Biochemist: The target is the bacterial RNA-binding protein Hfq: MSKVNIQDVFLNAVRKDKIPITIYTMNGVKIMGNVISFDTFTVMLNTNVGQQLIFKHAVSTIIPSKNVSLMIEDDPKVKPASDNGQESK

The starting minibinder is: SPPPYYLEFDSDEEMEAWVRRIVAMLRAAGNSRERILNMFRVNLAGYPPEKAAEVMRAVRKVLDQ

Predicted structure:
């Protein structure tokens, strides 16, 4: 049973690869920068005007400056010629 | 699993622990007491006043310790 949090996978990818992002808040505020860190409730962004603390609840949209590859499937590579559950049984 | 609404805590102790962690991170980054208070206040805009006050009370408590 998968508990993948797609937003966290995305945030981790842009943090690791240092991909700048644009965050639009629910009231339309635009914030641009690089992800420093994040937790369950917050994202810390490094911007040209300093660090910004952003509650995830207030985020409407996050746009990366370039494409981000997300590996979020429970079985990201279908194993050809074998059913792993079948083999284990 | 993450909750559907952010800032949901199982207890007051969990909320305070989370506040302490965020405040410590912001202090380590060089943010002043007033800036930290303002960061929380801005992010709590749109929250019910009672909930915003609860969180702000925890922030002030942590900053005063």
């Amino acid at each position: 049973m998968s508990k993948v949090n797609i937003q966290d996978v995305f945030l981790n990818a842009v943090r690791k690869d240092k991909i700048p992002i644009t965050i639009y808040t629910m009231n339309g505020v635009k914030i641009m920068g690089n992800v420093i860190s994040f937790d369950t409730f917050t994202v810390m962004l490094n911007t040209n005007v300093g660090q910004q603390l952003i509650f995830k609840h207030a985020v409407s949209t996050i746009i990366p400056s370039k494409n981000v590859s997300l590996m979020i499937e429970d079985d990201p590579k279908v194993k050809p010629a074998s059913d792993n559950g079948q083999e284990s049984k | 699993s993450p909750p559907p609404y952010y800032l949901e805590f199982d207890s007051d102790e969990e909320m305070e622990a989370w506040v302490r962690r965020i405040v410590a991170m912001l202090r380590a980054a060089g943010n002043s007491r007033e800036r930290i208070l303002n960061m929380f206040r801005v992010n709590l805009a749109g929250y019910p006043p009672e909930k915003a006050a609860e969180v702000m009370r925890a922030v002030r408590k942590v900053l005063d310790q």

All structures and binding outcomes here are computed rather than measured.

What happens in the first round, with p.Trp18Ile + p.Asn43Trp?

Structural biologist: The binder's Trp18, in helix 1, hydrogen-bonds to target Asp39 and rests against Phe41, Thr42 and Phe55. Its Asn43, in helix 2, hydrogen-bonds to the backbone of target Leu53 and Phe55. The variant is expected to be a much weaker binder and cannot be placed reliably. Isoleucine offers no side-chain hydrogen bond, and tryptophan probably cannot mimic asparagine's amide against a strand. We keep the starting design.

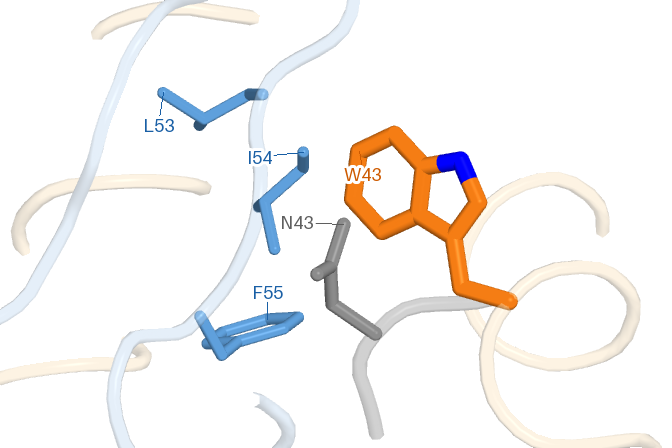
Binder p.Asn43Trp beside target Leu53, Ile54 and Phe55, with the old side chain gray, the new one orange and target residues blue. In every panel, a dashed line is a polar contact in that particular model; some don't hold up in repeat predictions, and the text doesn't count them.

Biochemist: How about p.Glu8Phe + p.Phe40Tyr?

Structural biologist: The binder's loop residue Glu8 only grazes target Phe41, while its Phe40, in helix 2, sits against target Leu53 and Phe55. This pair is computed to be strongly unfavorable, leaving no trustworthy binding mode. Tyrosine may bury a hydroxyl among greasy side chains, though either mutation could be responsible.

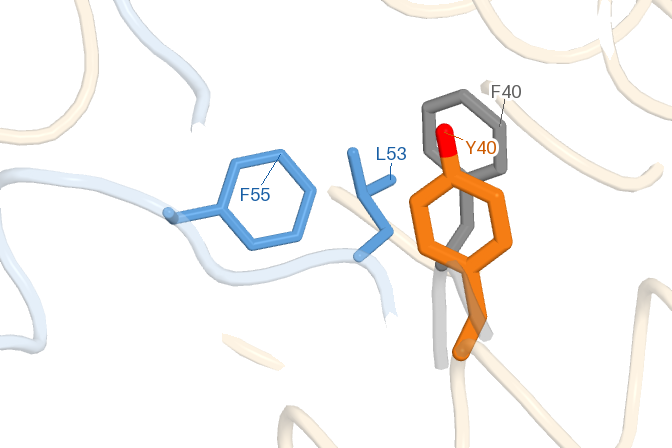
Binder p.Phe40Tyr with target Leu53 and Phe55.

Biochemist: And p.Tyr6Asp + p.Asn43Val?

Structural biologist: Binder Tyr6, in a loop, leans on target His57, and binder Asn43 makes those backbone hydrogen bonds. The variant comes out far behind in the prediction, its position uncertain. Valine cannot replace the amide's bonds, which may be the problem this round shares with the first.

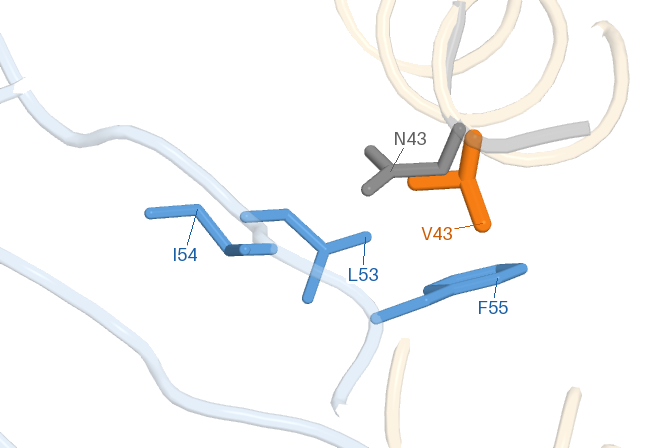
Binder p.Asn43Val, overlaid on the earlier pose, near target Leu53, Ile54 and Phe55.

Biochemist: What does p.Pro2Asn + p.Val55Ile do?

Structural biologist: Neither binder residue, Pro2 in the opening loop or Val55 in helix 3, keeps steady contact with Hfq. The mutations are predicted to destabilize the complex, and no dependable arrangement emerges. The contacts do not explain why.

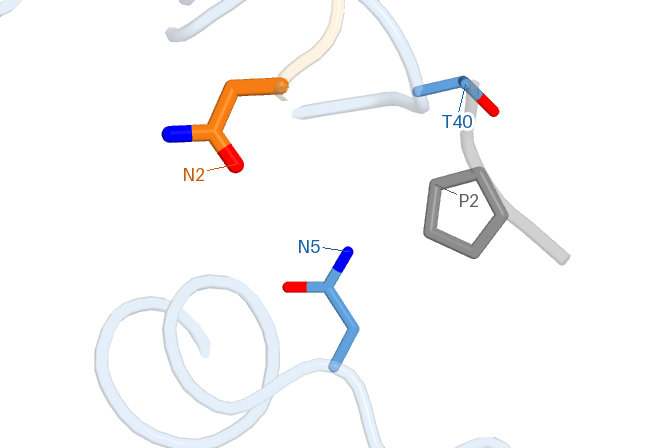
Binder p.Pro2Asn, overlaid on the earlier pose, near target Asn5 and Thr40.

Biochemist: Next is p.Leu7Val + p.Tyr47Trp. What do those residues touch?

Structural biologist: Both lie in binder loops, Leu7 against target Phe41 and Phe55, and Tyr47 against target His57. A weaker binder is expected, with an unresolved placement. Valine may be too short to reach both phenylalanines, or tryptophan too bulky beside the histidine.

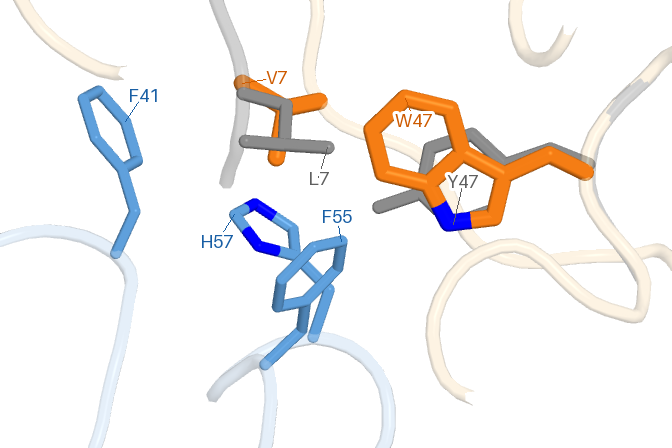
Binder p.Leu7Val + p.Tyr47Trp with target Phe41, Phe55 and His57.

Biochemist: How does p.Leu44Tyr + p.Tyr47Arg fare?

Structural biologist: Binder Leu44, in helix 2, meets target Phe55, and binder Tyr47 meets target His57. The combination is computed to be highly unfavorable, and its contacts cannot be assigned. A ring in leucine's place could crowd the phenylalanine, while arginine gives up an aromatic partner for the histidine.

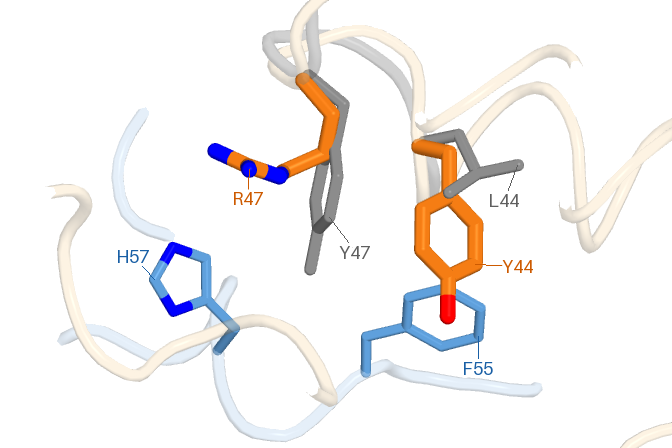
Binder p.Leu44Tyr + p.Tyr47Arg, overlaid on the earlier pose, with target Phe55 and His57.

Biochemist: What about p.Arg21Gln + p.Leu26Ser?

Structural biologist: In the binder's helix 1, Arg21 forms a salt bridge with target Asp39, and Leu26 nestles against target Met44. The prediction puts this variant far behind, without a credible docked structure. Losing a charge pair and a hydrophobic contact together is a plausible cause.

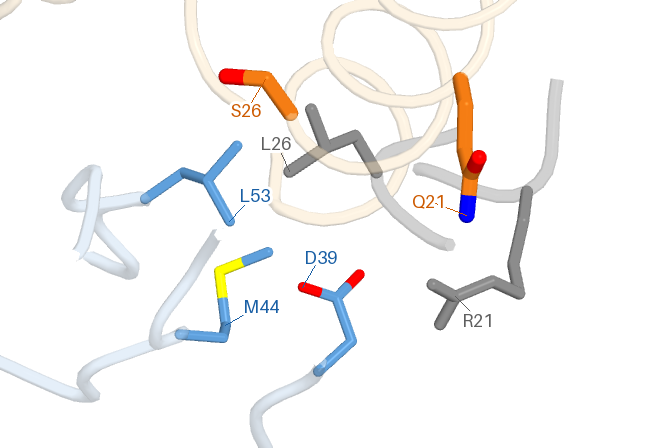
Binder p.Arg21Gln + p.Leu26Ser with target Asp39, Met44 and Leu53.

Biochemist: And with p.Arg21Leu + p.Tyr47Asn?

Structural biologist: These replace the binder's partners for target Asp39 and His57, respectively. They are predicted to destabilize the complex severely, and the binder finds no settled position. Leucine cannot pair with a carboxylate, and asparagine lacks tyrosine's reach and flat surface, so both may contribute.

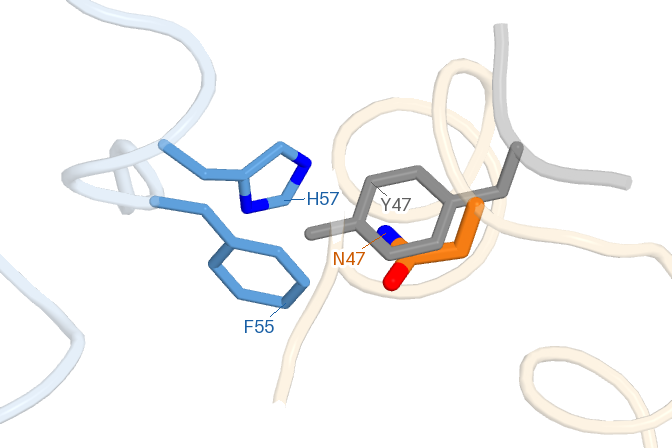
Binder p.Tyr47Asn with target Phe55 and His57.

Biochemist: Where does p.Leu26Met + p.Asn31Tyr land?

Structural biologist: Binder Leu26 contacts target Met44, and the binder's loop residue Asn31 brushes target Gln51. The result is expected to be a far weaker binder, with no reliable geometry. Methionine stays hydrophobic but is more flexible, so shape may matter at that position, unless the large tyrosine is the trouble.

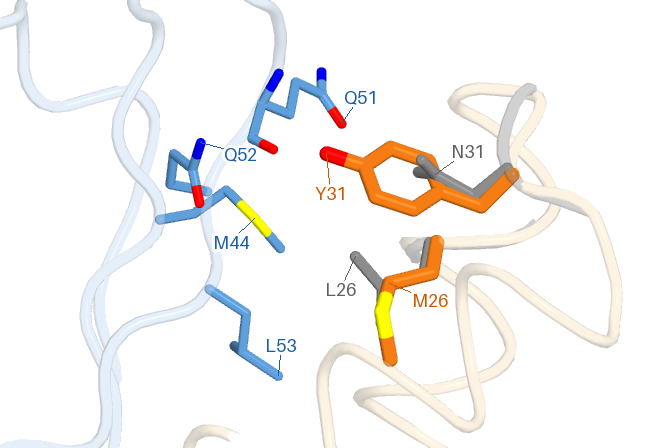
Binder p.Leu26Met + p.Asn31Tyr, overlaid on the earlier pose, with target Met44, Gln51, Gln52 and Leu53.

Biochemist: What comes of p.Glu8Gln + p.Arg21Pro?

Structural biologist: Binder Glu8 skims target Phe41, and binder Arg21 pairs with target Asp39. The change is computed to be very unfavorable, leaving the placement in doubt. Besides removing the charge, proline probably disrupts helix 1. The starting design remains the running best.

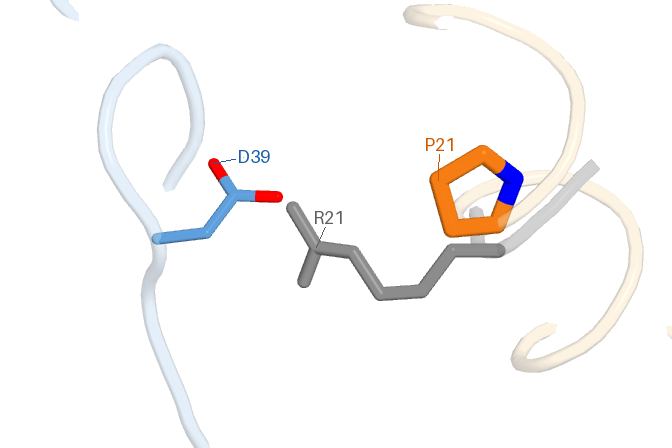
Binder p.Arg21Pro with target Asp39.

Biochemist: How about p.Leu7Ile + p.Ala29Leu?

Structural biologist: Binder Leu7 lies against target Phe41 and Phe55, while binder Ala29, in helix 1, scarcely reaches target Gln51. This variant comes out far ahead in the prediction and becomes the running best. Ile7 keeps both phenylalanines and adds target His57. Leu29 now touches target Ile36, Met44 and Gln51, with a backbone hydrogen bond to Gln51, and binder Met39 also reaches Gln51. Leucine seems to cover hydrophobic surface that alanine leaves open, although the credit cannot be divided between the mutations.

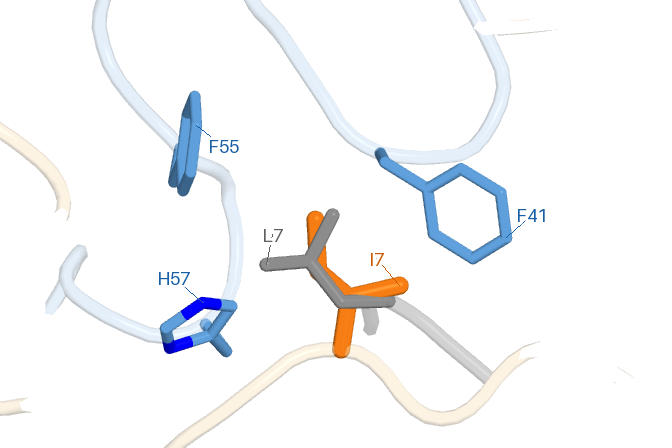
Binder p.Leu7Ile with target Phe41, Phe55 and His57.

Biochemist: On that background, what does p.Tyr5Lys + p.Met25Ile do?

Structural biologist: The binder's loop residue Tyr5 only glances off target His57 here, and its Met25, in helix 1, rests on target Met44. The pair is predicted to stabilize the complex, so both mutations carry forward. Lys5 and Ile25 make essentially the same contacts as their predecessors, which leaves the gain unexplained.

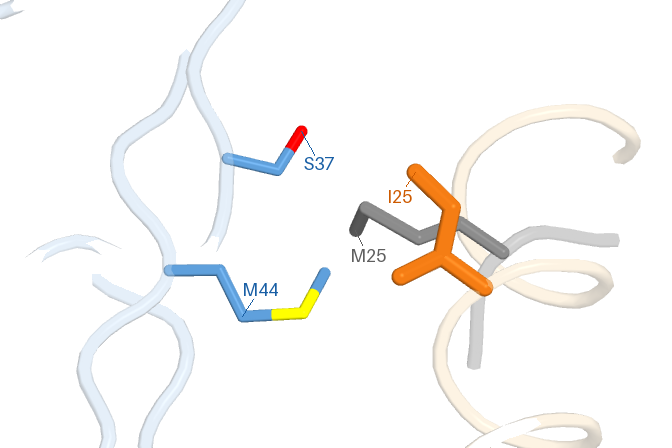
Binder p.Met25Ile with target Ser37 and Met44.

Biochemist: Then comes p.Leu26Ile + p.Arg35Gln. What is the outcome?

Structural biologist: Binder Leu26 sits against target Met44, while binder Arg35, in helix 2, has no lasting contact with Hfq. A stronger binder is expected, and it takes over as the running best. Ile26 spans target Met44 and Leu53, and Gln35 stays clear of the target. Binder Leu29 hydrogen-bonds through its backbone to target Gln51 but no longer packs against it, and binder Ile25 loses target Met44. Isoleucine's branched shape may suit this patch better than serine or methionine, though each comes with a second mutation.

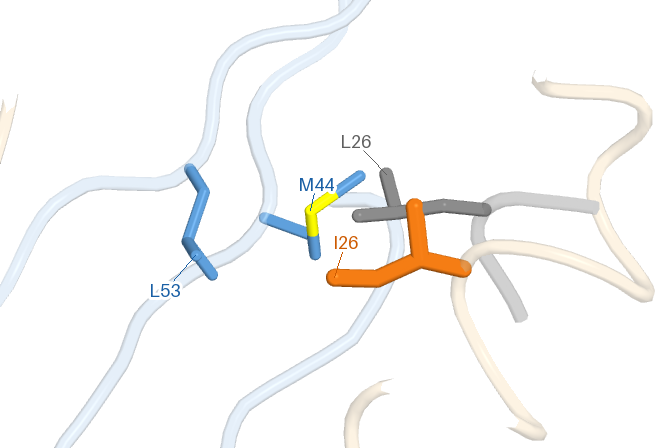
Binder p.Leu26Ile with target Met44 and Leu53.

Biochemist: What happens with p.Leu29Gln + p.Asn43Ile?

Structural biologist: Binder Leu29 touches target Ile36 and bonds to Gln51, while binder Asn43 holds the backbone of target Leu53 and Phe55. Replacing them is computed to be strongly unfavorable, and no convincing complex forms. Glutamine is a polar substitute at a greasy contact, and isoleucine, like tryptophan and valine, presumably cannot reproduce the asparagine's hydrogen bonds.

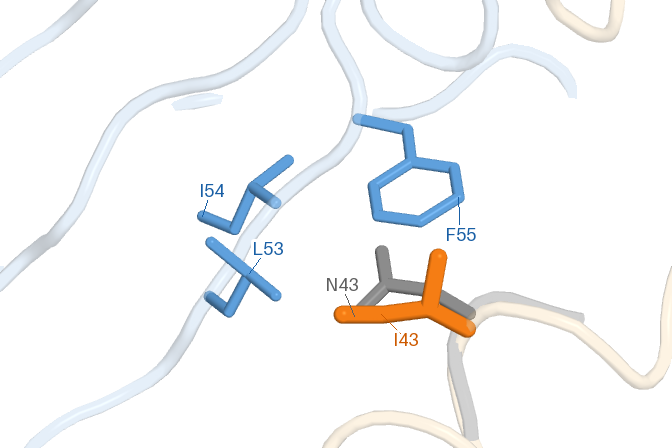
Binder p.Asn43Ile, overlaid on the earlier pose, near target Leu53, Ile54 and Phe55.

Biochemist: And p.Phe9Tyr + p.Ile25Thr?

Structural biologist: The binder's loop residue Phe9 lies against target Phe41, and its Ile25 lightly brushes target Ser37. The variant comes out behind in the prediction and is not kept. Tyr9 loses steady contact with Hfq, Thr25 still grazes Ser37, and binder Tyr47 gains packing with target His57. The lost aromatic contact may be the cost, though a more polar residue in helix 1 could also matter.

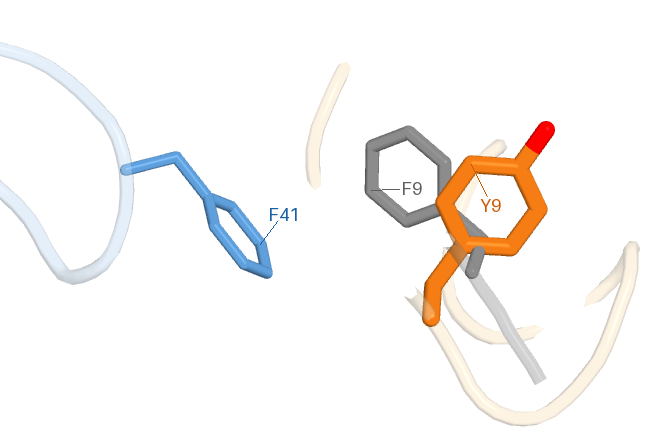
Binder p.Phe9Tyr with target Phe41.

Biochemist: What about p.Leu29Ile + p.Leu44Phe?

Structural biologist: Binder Leu29 meets target Ile36 and Gln51, and binder Leu44 meets target Phe55. These mutations are predicted to destabilize the complex greatly, leaving the binding mode undefined. Phenylalanine, like tyrosine before it, may be too bulky in place of Leu44, and isoleucine's branching near the backbone may fit poorly in place of Leu29.

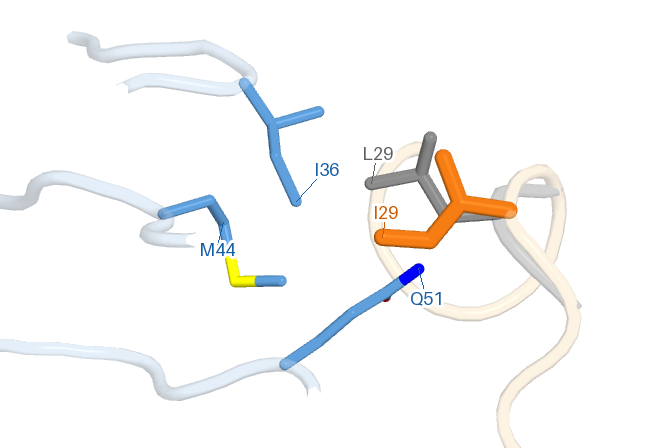
Binder p.Leu29Ile, overlaid on the earlier pose, with target Ile36, Met44 and Gln51.

Biochemist: Which design is best overall?

Structural biologist: It carries p.Tyr5Lys + p.Leu7Ile + p.Met25Ile + p.Leu26Ile + p.Ala29Leu + p.Arg35Gln. It is expected to be a much stronger binder than the starting design, and its interface is modelled with confidence.

Its sequence is: SPPPKYIEFDSDEEMEAWVRRIVAIIRALGNSREQILNMFRVNLAGYPPEKAAEVMRAVRKVLDQ

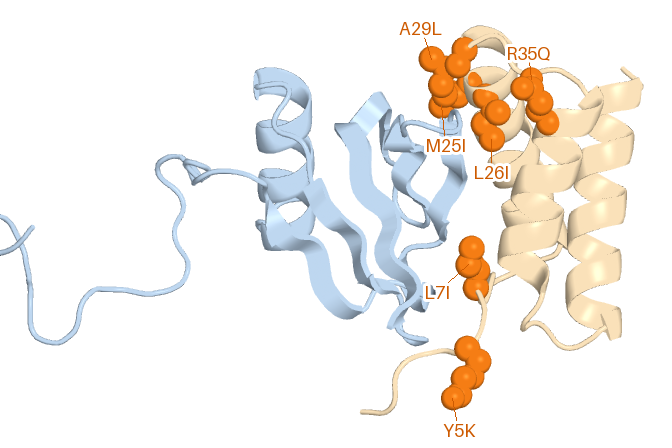
The final complex, with the target pale blue, the binder pale orange and side chains that differ from the start as orange spheres.

Biochemist: So what does Hfq want from a binder?

Structural biologist: The predictions favor close-fitting hydrophobic side chains over the target's Phe41, Phe55, Leu53, Met44 and Ile36. Binder Ile7, Phe9, Trp18, Phe40 and Leu44 cover the phenylalanines. Binder Ile22, Ile26, Met39 and Phe40 gather around Leu53, with Ile26 extending to Met44 and Leu29 to Ile36.

They also favor well-placed hydrogen bonds: binder Asn43 to the backbone of target Leu53 and Phe55, binder Trp18 to target Asp39, binder Tyr47 to target His57, and binder Asn31 and the Leu29 backbone to target Gln51. Binder Arg21 seems worth keeping, since every variant replacing it falls behind, although its salt bridge is not among the final contacts.

On the binder, they argue against losing the amide at 43, putting rings at 44, adding hydroxyls to Phe9 or Phe40, replacing Tyr47, and making 26 or 29 polar. Because the mutations all come in pairs, these single-position preferences remain inferences.